# Editing a minibinder against a UbiK family protein

The target is the accessory factor UbiK family protein from Geminicoccaceae bacterium.

Target sequence: MNDPDNLVLALLRKLDQKTDAMRDEMNERFERIETDIRTIKDEMQVTTGMAMRAFGTNDAVNGLIKRMERFEKRLAEIETDRENSNGR

Starting binder: MSKKKEEKKAKELEEVIEELGETAAAIIKVLKDFASTSSPENKEELIKAVKKLFKKLFKLIKKALKILS

The predicted pose of the binder on its target:
């Protein structure tokens, strides 16, 4: 009835479930980072084509600057989220 | 175990993402210099610098995707 082995086994089962959940969360974070990097790749390919045409006007160059600032911010957010495992 | 492999993968990825951010910042600086200069000779050099930096950016993107694959 009050079997300490059953309590230990229940605690070990809960710890194992928590370990599995933490691994799944880390895998999901890597998958999100890969998706973000692939999106960045596609957007940078378009941005490079715009850059080749944009050097003719300051308005086009300013648009490129805003695009690059947005990408820099996304990269910094990826780096901060990875280093801070406390994602609340 | 696979913990050590995941930690190495995460550290390599962190280094590449940091270098990606630095390269993006360098592109931003050169684009701002381009917008603020009127000299055609200086603008031509800035275009060459931006092309080189975009090439580096794509190399880093490919490296990050390799780490994640």
């Amino acid at each position: 009835m009050n079997d300490p082995d059953n309590l230990v086994l229940a605690l070990l089962r809960k710890l194992d479930q928590k370990t599995d959940a933490m691994r799944d969360e880390m895998n999901e974070r890597f998958e999100r980072i890969e998706t973000d990097i692939r999106t960045i790749k596609d957007e940078m390919q378009v941005t490079t084509g715009m850059a080749m045409r944009a050097f003719g006007t300051n308005d086009a160059v300013n648009g490129l600057i805003k695009r690059m600032e947005r990408f820099e911010k996304r990269l910094a957010e990826i780096e901060t989220d990875r280093e801070n495992s406390n994602g609340r | 175990m696979s913990k050590k492999k995941e930690e190495k993968k995460a550290k390599e990825l962190e280094e590449v993402i940091e270098e990606l951010g630095e390269t993006a910042a360098a592109i931003i600086k050169v684009l701002k210099d381009f917008a603020s200069t009127s000299s055609p000779e200086n603008k031509e050099e800035l275009i060459k610098a931006v092309k080189k930096l975009f090439k580096k950016l794509f190399k880093l993107i490919k490296k990050a995707l390799k780490i994640l694959s």

All structures and changes in binding described here are computed predictions, not measurements.

## Isoleucine 47 to serine

Ile47, in the binder's second helix, rests against target Phe55, a loop residue. Replacing it with serine is predicted to strengthen binding greatly, and this candidate becomes the working design. Ser47 still meets Phe55, while binder Phe54 gains target Thr48 and binder Leu13 loses target Phe30. A smaller side chain may let the helix settle closer.

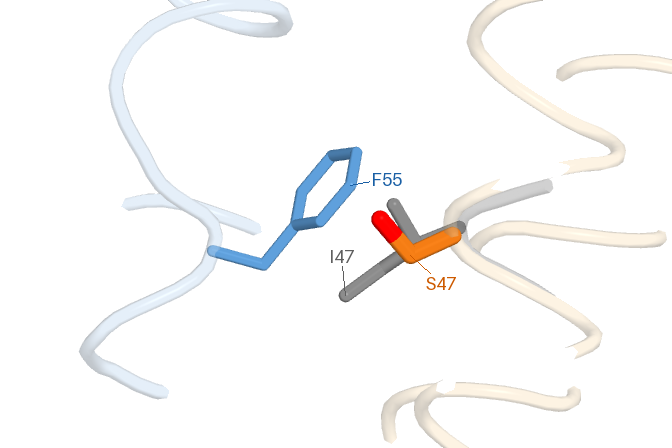
Isoleucine 47 to serine beside target Phe55, with the old side chain gray, the new orange and the target blue. Here and below, any dashes link polar atoms that lie close in one sampled model; a bond that most other predictions lack is treated as absent in the text.

## Lysine 51 to phenylalanine

One turn along, binder Lys51 lies against target Met52. With phenylalanine here, the candidate is expected to be a much weaker binder and is set aside. The ring still touches Met52, so the contacts do not explain the loss.

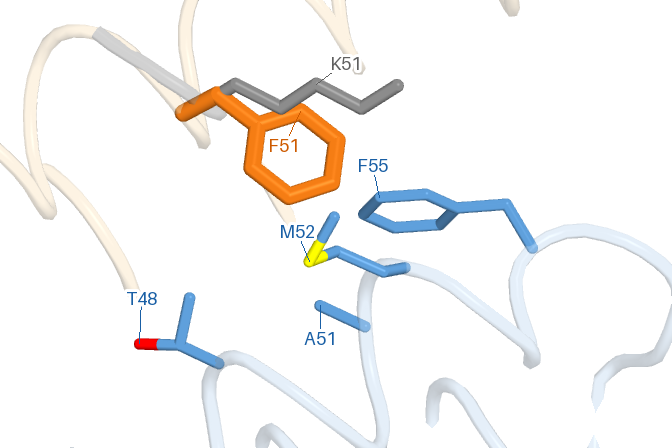
Lysine 51 to phenylalanine near target Met52 and Phe55.

## Phenylalanine 54 to leucine

Phe54, midway along the binder's second helix, spans target Thr47, Thr48, Ala51 and Met68. Leucine is predicted to weaken binding, so phenylalanine stays. Leu54 scarcely reaches those four residues, suggesting that it fills the space less well than the broad ring.

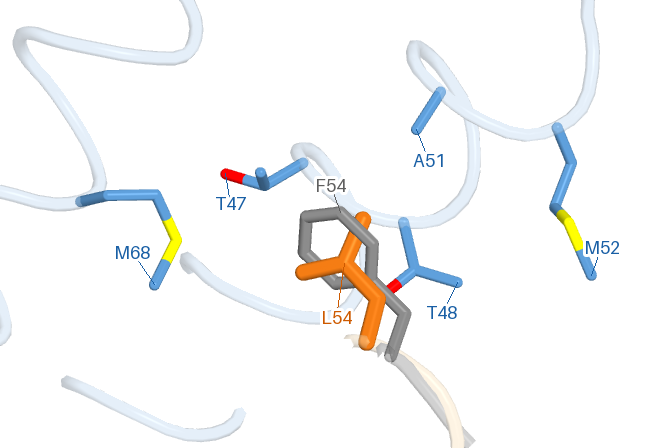
Phenylalanine 54 to leucine among target Thr47, Thr48, Ala51 and Met68.

## Phenylalanine 34 to histidine and alanine 35 to valine

In the binder's first helix, Phe34 contacts target Phe55 and Val61, while Ala35 only grazes target Asn58 and Val61. Together the edits are predicted to strengthen binding, and both enter the working design. His34 keeps only Phe55, Val35 sits against Asn58 and Val61, and binder Lys43 gains a hydrogen bond to Asn58. Valine may fill a gap, though neither edit can be credited alone.

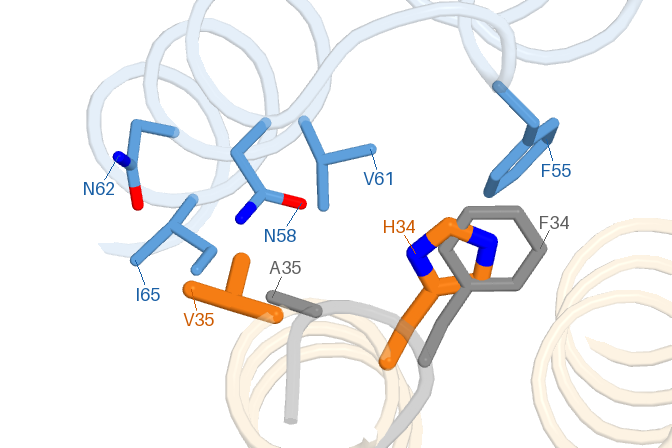
Phenylalanine 34 to histidine and alanine 35 to valine near target Phe55, Asn58 and Val61.

## Leucine 13 to alanine and leucine 68 to glycine

Binder Leu13 and Leu68, one on each helix, share target Phe30 and Ile33, and Leu68 also meets target Glu34. A much weaker binder is expected, and both leucines stay. The candidate cannot be placed reliably on the target. Stripping two large nonpolar side chains from one patch plausibly removes an anchor.

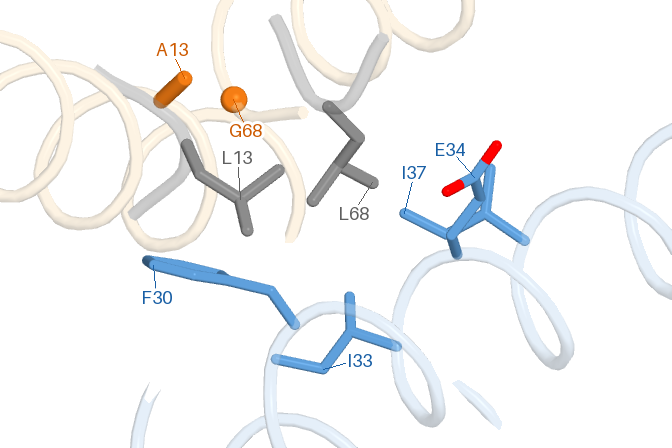
Leucine 13 to alanine and leucine 68 to glycine, overlaid on the earlier design's pose near target Phe30 and Ile33.

## Isoleucine 61 to threonine

Ile61, on the binder's second helix, touches target Lys41 and Met44. The edit is predicted to weaken binding and is dropped. Thr61 retains Lys41 but loses Met44, probably because a shorter, more polar side chain covers methionine poorly.

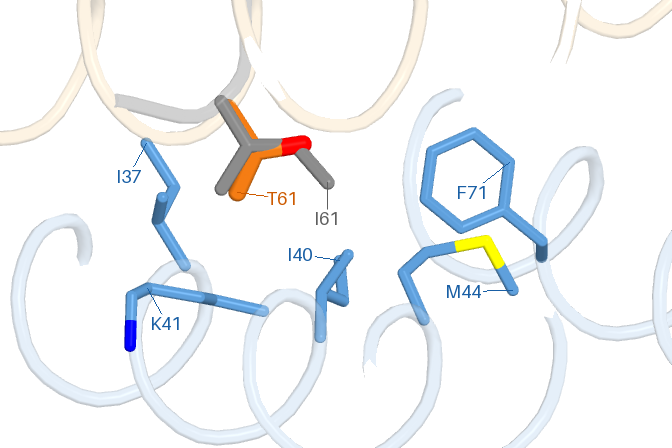
Isoleucine 61 to threonine beside target Lys41 and Met44.

## Glutamate 14 to glutamine, alanine 24 to serine and phenylalanine 58 to methionine

On the binder's first helix, Glu14 forms a salt bridge with target Arg82, and Ala24 touches target Phe71. On its second, Phe58 meets target Lys41, Met44 and Gln45. This candidate is expected to be a stronger binder and becomes the working design.

Gln14 stays against Arg82 without the salt bridge. Ser24 keeps Phe71 and adds a hydrogen bond to target Glu72, while Met58 trades Lys41 for target Thr48. The new bond and methionine's flexibility may both help, but their contributions cannot be separated.

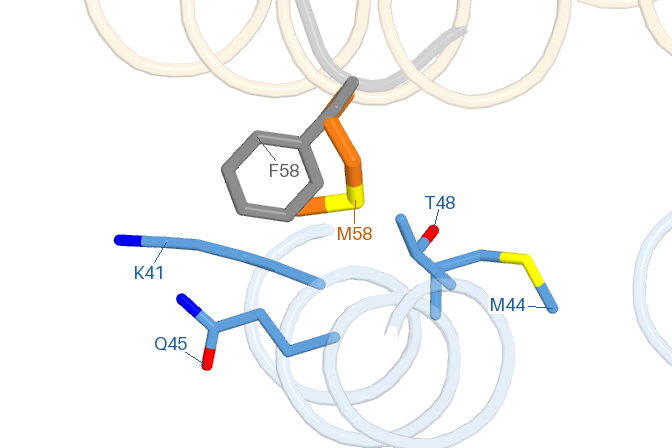
Phenylalanine 58 to methionine among target Lys41, Met44, Gln45 and Thr48.

## Isoleucine 17 to leucine, histidine 34 to phenylalanine and lysine 51 to phenylalanine

Ile17, in the binder's first helix, touches target Glu79. Binder His34 and Lys51 share target Phe55, and Lys51 also meets target Met52. The combination is predicted to weaken binding and is not kept. Leu17 holds Glu79 and Phe34 regains target Val61, but Phe51 loses Phe55. Binder Lys55 and Met58 lose target Met52 and Thr48, respectively. Phe51 is a likely contributor, given its earlier result alone.

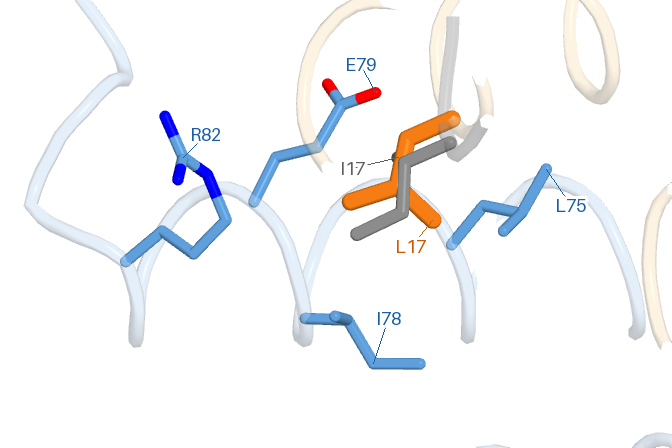
Isoleucine 17 to leucine near target Leu75, Ile78 and Glu79.

## Isoleucine 17 to leucine and lysine 51 to phenylalanine

Here binder His34 stays, while Ile17, against target Glu79, and Lys51, against target Met52 and Phe55, are replaced. A weaker binder is again expected, leaving the working design unchanged. Leu17 now only brushes the target, and the same three second-helix contacts disappear. Restoring Phe34 is thus not needed for the decline, which again points tentatively to Phe51.

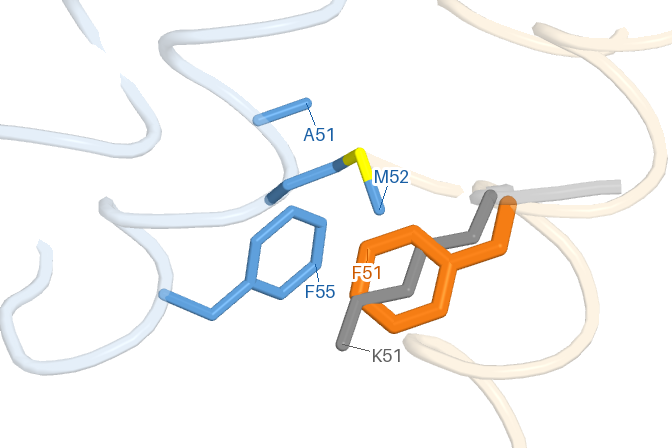
Lysine 51 to phenylalanine beside target Ala51, Met52 and Phe55.

## Glutamate 6 to arginine, lysine 32 to arginine and isoleucine 61 to lysine

Glu6 and Lys32, toward opposite ends of the binder's first helix, touch target Met26 and Ile65, respectively. Binder Ile61 meets target Lys41 and Met44. These edits are predicted to weaken binding sharply, and none is kept.

Arg6 makes little contact, and Arg32 exchanges Ile65 for a salt bridge with target Glu69. Lys61 keeps both partners and hydrogen-bonds to target Gln45, but binder Ser24 loses its bond to target Glu72. Positive charge beside Lys41 may be costly, although no single cause is isolated.

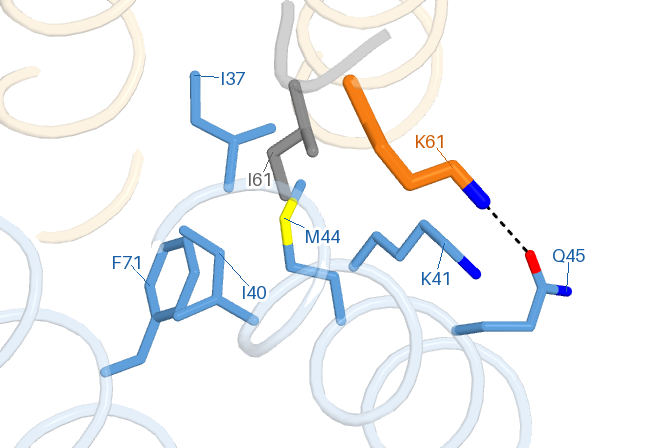
Isoleucine 61 to lysine near target Lys41, Met44 and Gln45.

## Leucine 20 to methionine

Leu20, in the binder's first helix, lies against target Phe71 and Leu75. Methionine leaves predicted binding about the same, so leucine stays. Met20 keeps both contacts, suggesting that either nonpolar chain suits this patch.

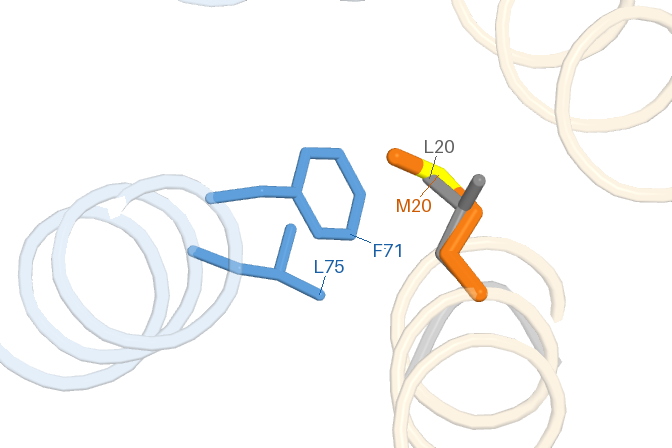
Leucine 20 to methionine beside target Phe71 and Leu75.

## Lysine 9 to tyrosine, lysine 51 to arginine and lysine 55 to phenylalanine

Lys9, early in the binder's first helix, touches target Phe30. Binder Lys51 and Lys55 share target Met52, and Lys51 also reaches target Phe55. The candidate is expected to be a far weaker binder and is discarded. No dependable bound arrangement emerges, so contacts cannot show which edit is responsible.

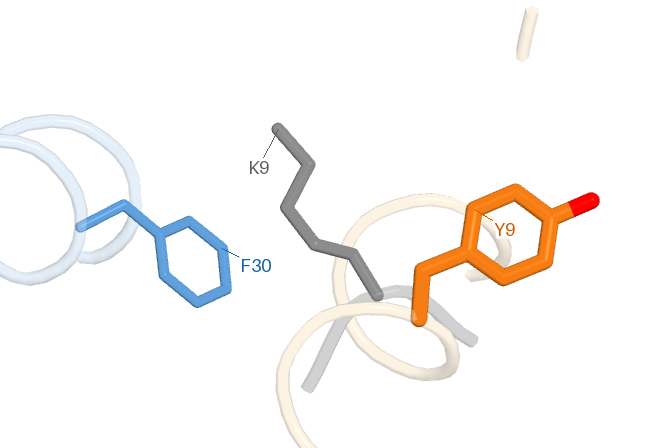
Lysine 9 to tyrosine, overlaid on the earlier design's pose beside target Phe30.

## Leucine 20 to lysine

This edit puts a charge where binder Leu20 meets target Phe71 and Leu75. It is predicted to weaken binding greatly and is dropped. Lys20 retains only Leu75, and binder Gln14 loses target Arg82. Since methionine is tolerated, the likely cost is placing a charged group in nonpolar surroundings.

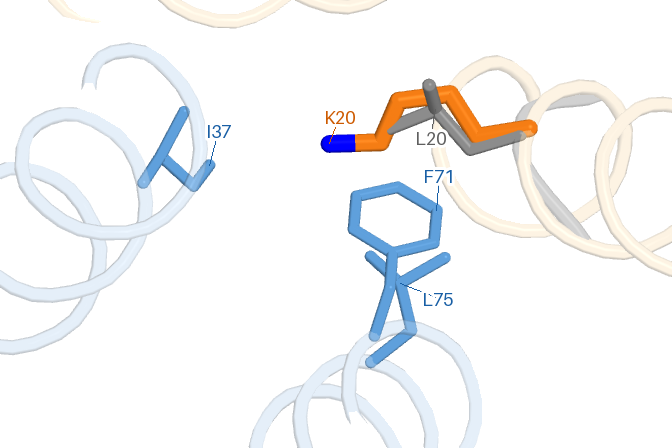
Leucine 20 to lysine near target Ile37, Phe71 and Leu75.

## Phenylalanine 54 to tyrosine

Tyrosine adds a hydroxyl to binder Phe54, which faces target Thr47, Thr48, Ala51 and Met68. Little change in binding is predicted, and the working design stands. Tyr54 keeps all four partners and adds target Met44, while binder Ala10 and Leu13 lose target Phe30. The site appears to accept either ring.

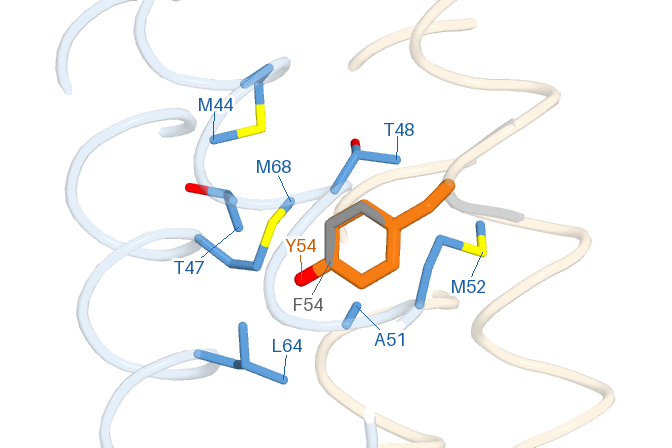
Phenylalanine 54 to tyrosine among target Met44, Thr47, Thr48, Ala51 and Met68.

## Valine 35 to methionine

Binder Val35 contacts target Asn58 and Val61. With methionine, the candidate is expected to bind about equally well and is not adopted. Met35 also reaches target Asn62, but binder Lys32 loses target Ile65 and binder Lys43 loses its hydrogen bond to Asn58. Gains and losses may cancel.

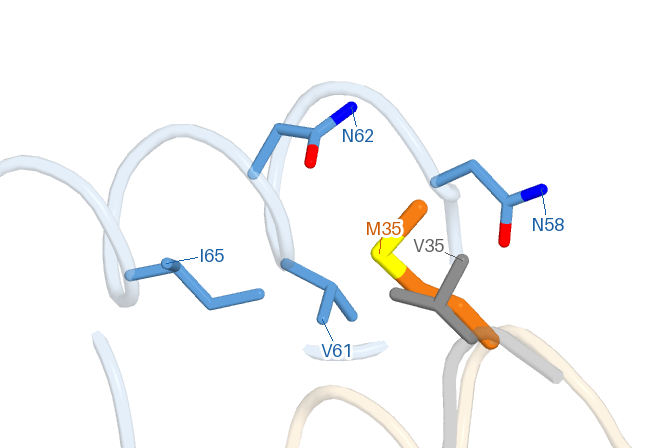
Valine 35 to methionine near target Asn58, Val61 and Asn62.

## Phenylalanine 54 to leucine and lysine 62 to glutamate

On the binder's second helix, Phe54 covers target Thr47, Thr48, Ala51 and Met68, while Lys62 hardly reaches target Lys41. Predicted binding is essentially unchanged, and neither edit is kept. Leu54 holds only Thr48, while Glu62 forms a salt bridge with Lys41. That pairing may offset the missing ring, but Glu62 is never tested alone.

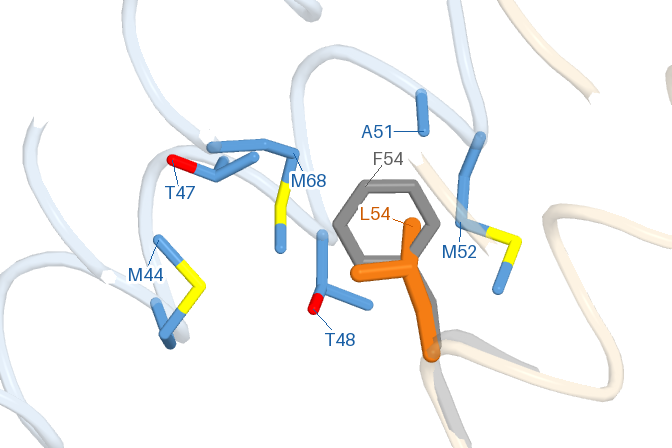
Phenylalanine 54 to leucine near target Thr47, Thr48, Ala51 and Met68.

## The final design and what the target favors

The best design carries isoleucine 47 to serine, phenylalanine 34 to histidine, alanine 35 to valine, glutamate 14 to glutamine, alanine 24 to serine and phenylalanine 58 to methionine. It is expected to be a much stronger binder than the starting design, and its interface is modelled with confidence.

Final binder: MSKKKEEKKAKELQEVIEELGETSAAIIKVLKDHVSTSSPENKEELSKAVKKLFKKLMKLIKKALKILS

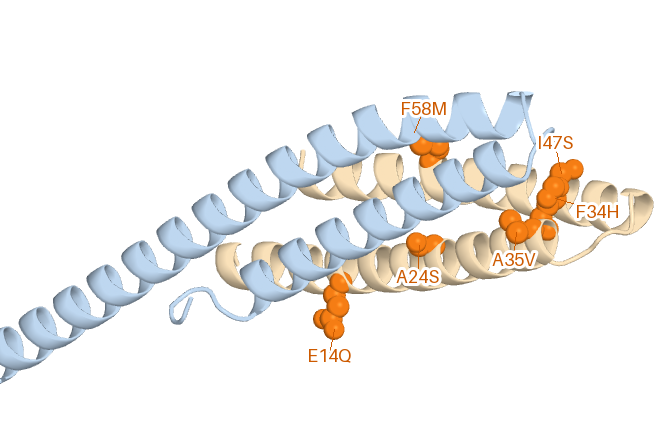
The final complex, with the target pale blue, the binder pale orange and side chains that differ from the start as orange spheres.

The predictions favor a long, largely nonpolar face across both binder helices. Leu13 and Leu68 cover target Phe30 and Ile33, and leucine or methionine at position 20 meets target Phe71 and Leu75. An aromatic ring at 54 spans target Thr47, Thr48, Ala51 and Met68, while isoleucine at 61 reaches target Met44.

Near target Phe55, the predictions favor small serine over isoleucine at binder position 47, and lysine over phenylalanine at 51. Binder His34 with Val35, and Gln14 with Ser24 and Met58, are supported only as groups.

Binder edits predicted to be worth avoiding are lysine at 20, phenylalanine at 51, threonine at 61, leucine alone at 54, and trimming 13 and 68 together. An added salt bridge or hydrogen bond does not guarantee stronger predicted binding, so each should be weighed against the packing it displaces.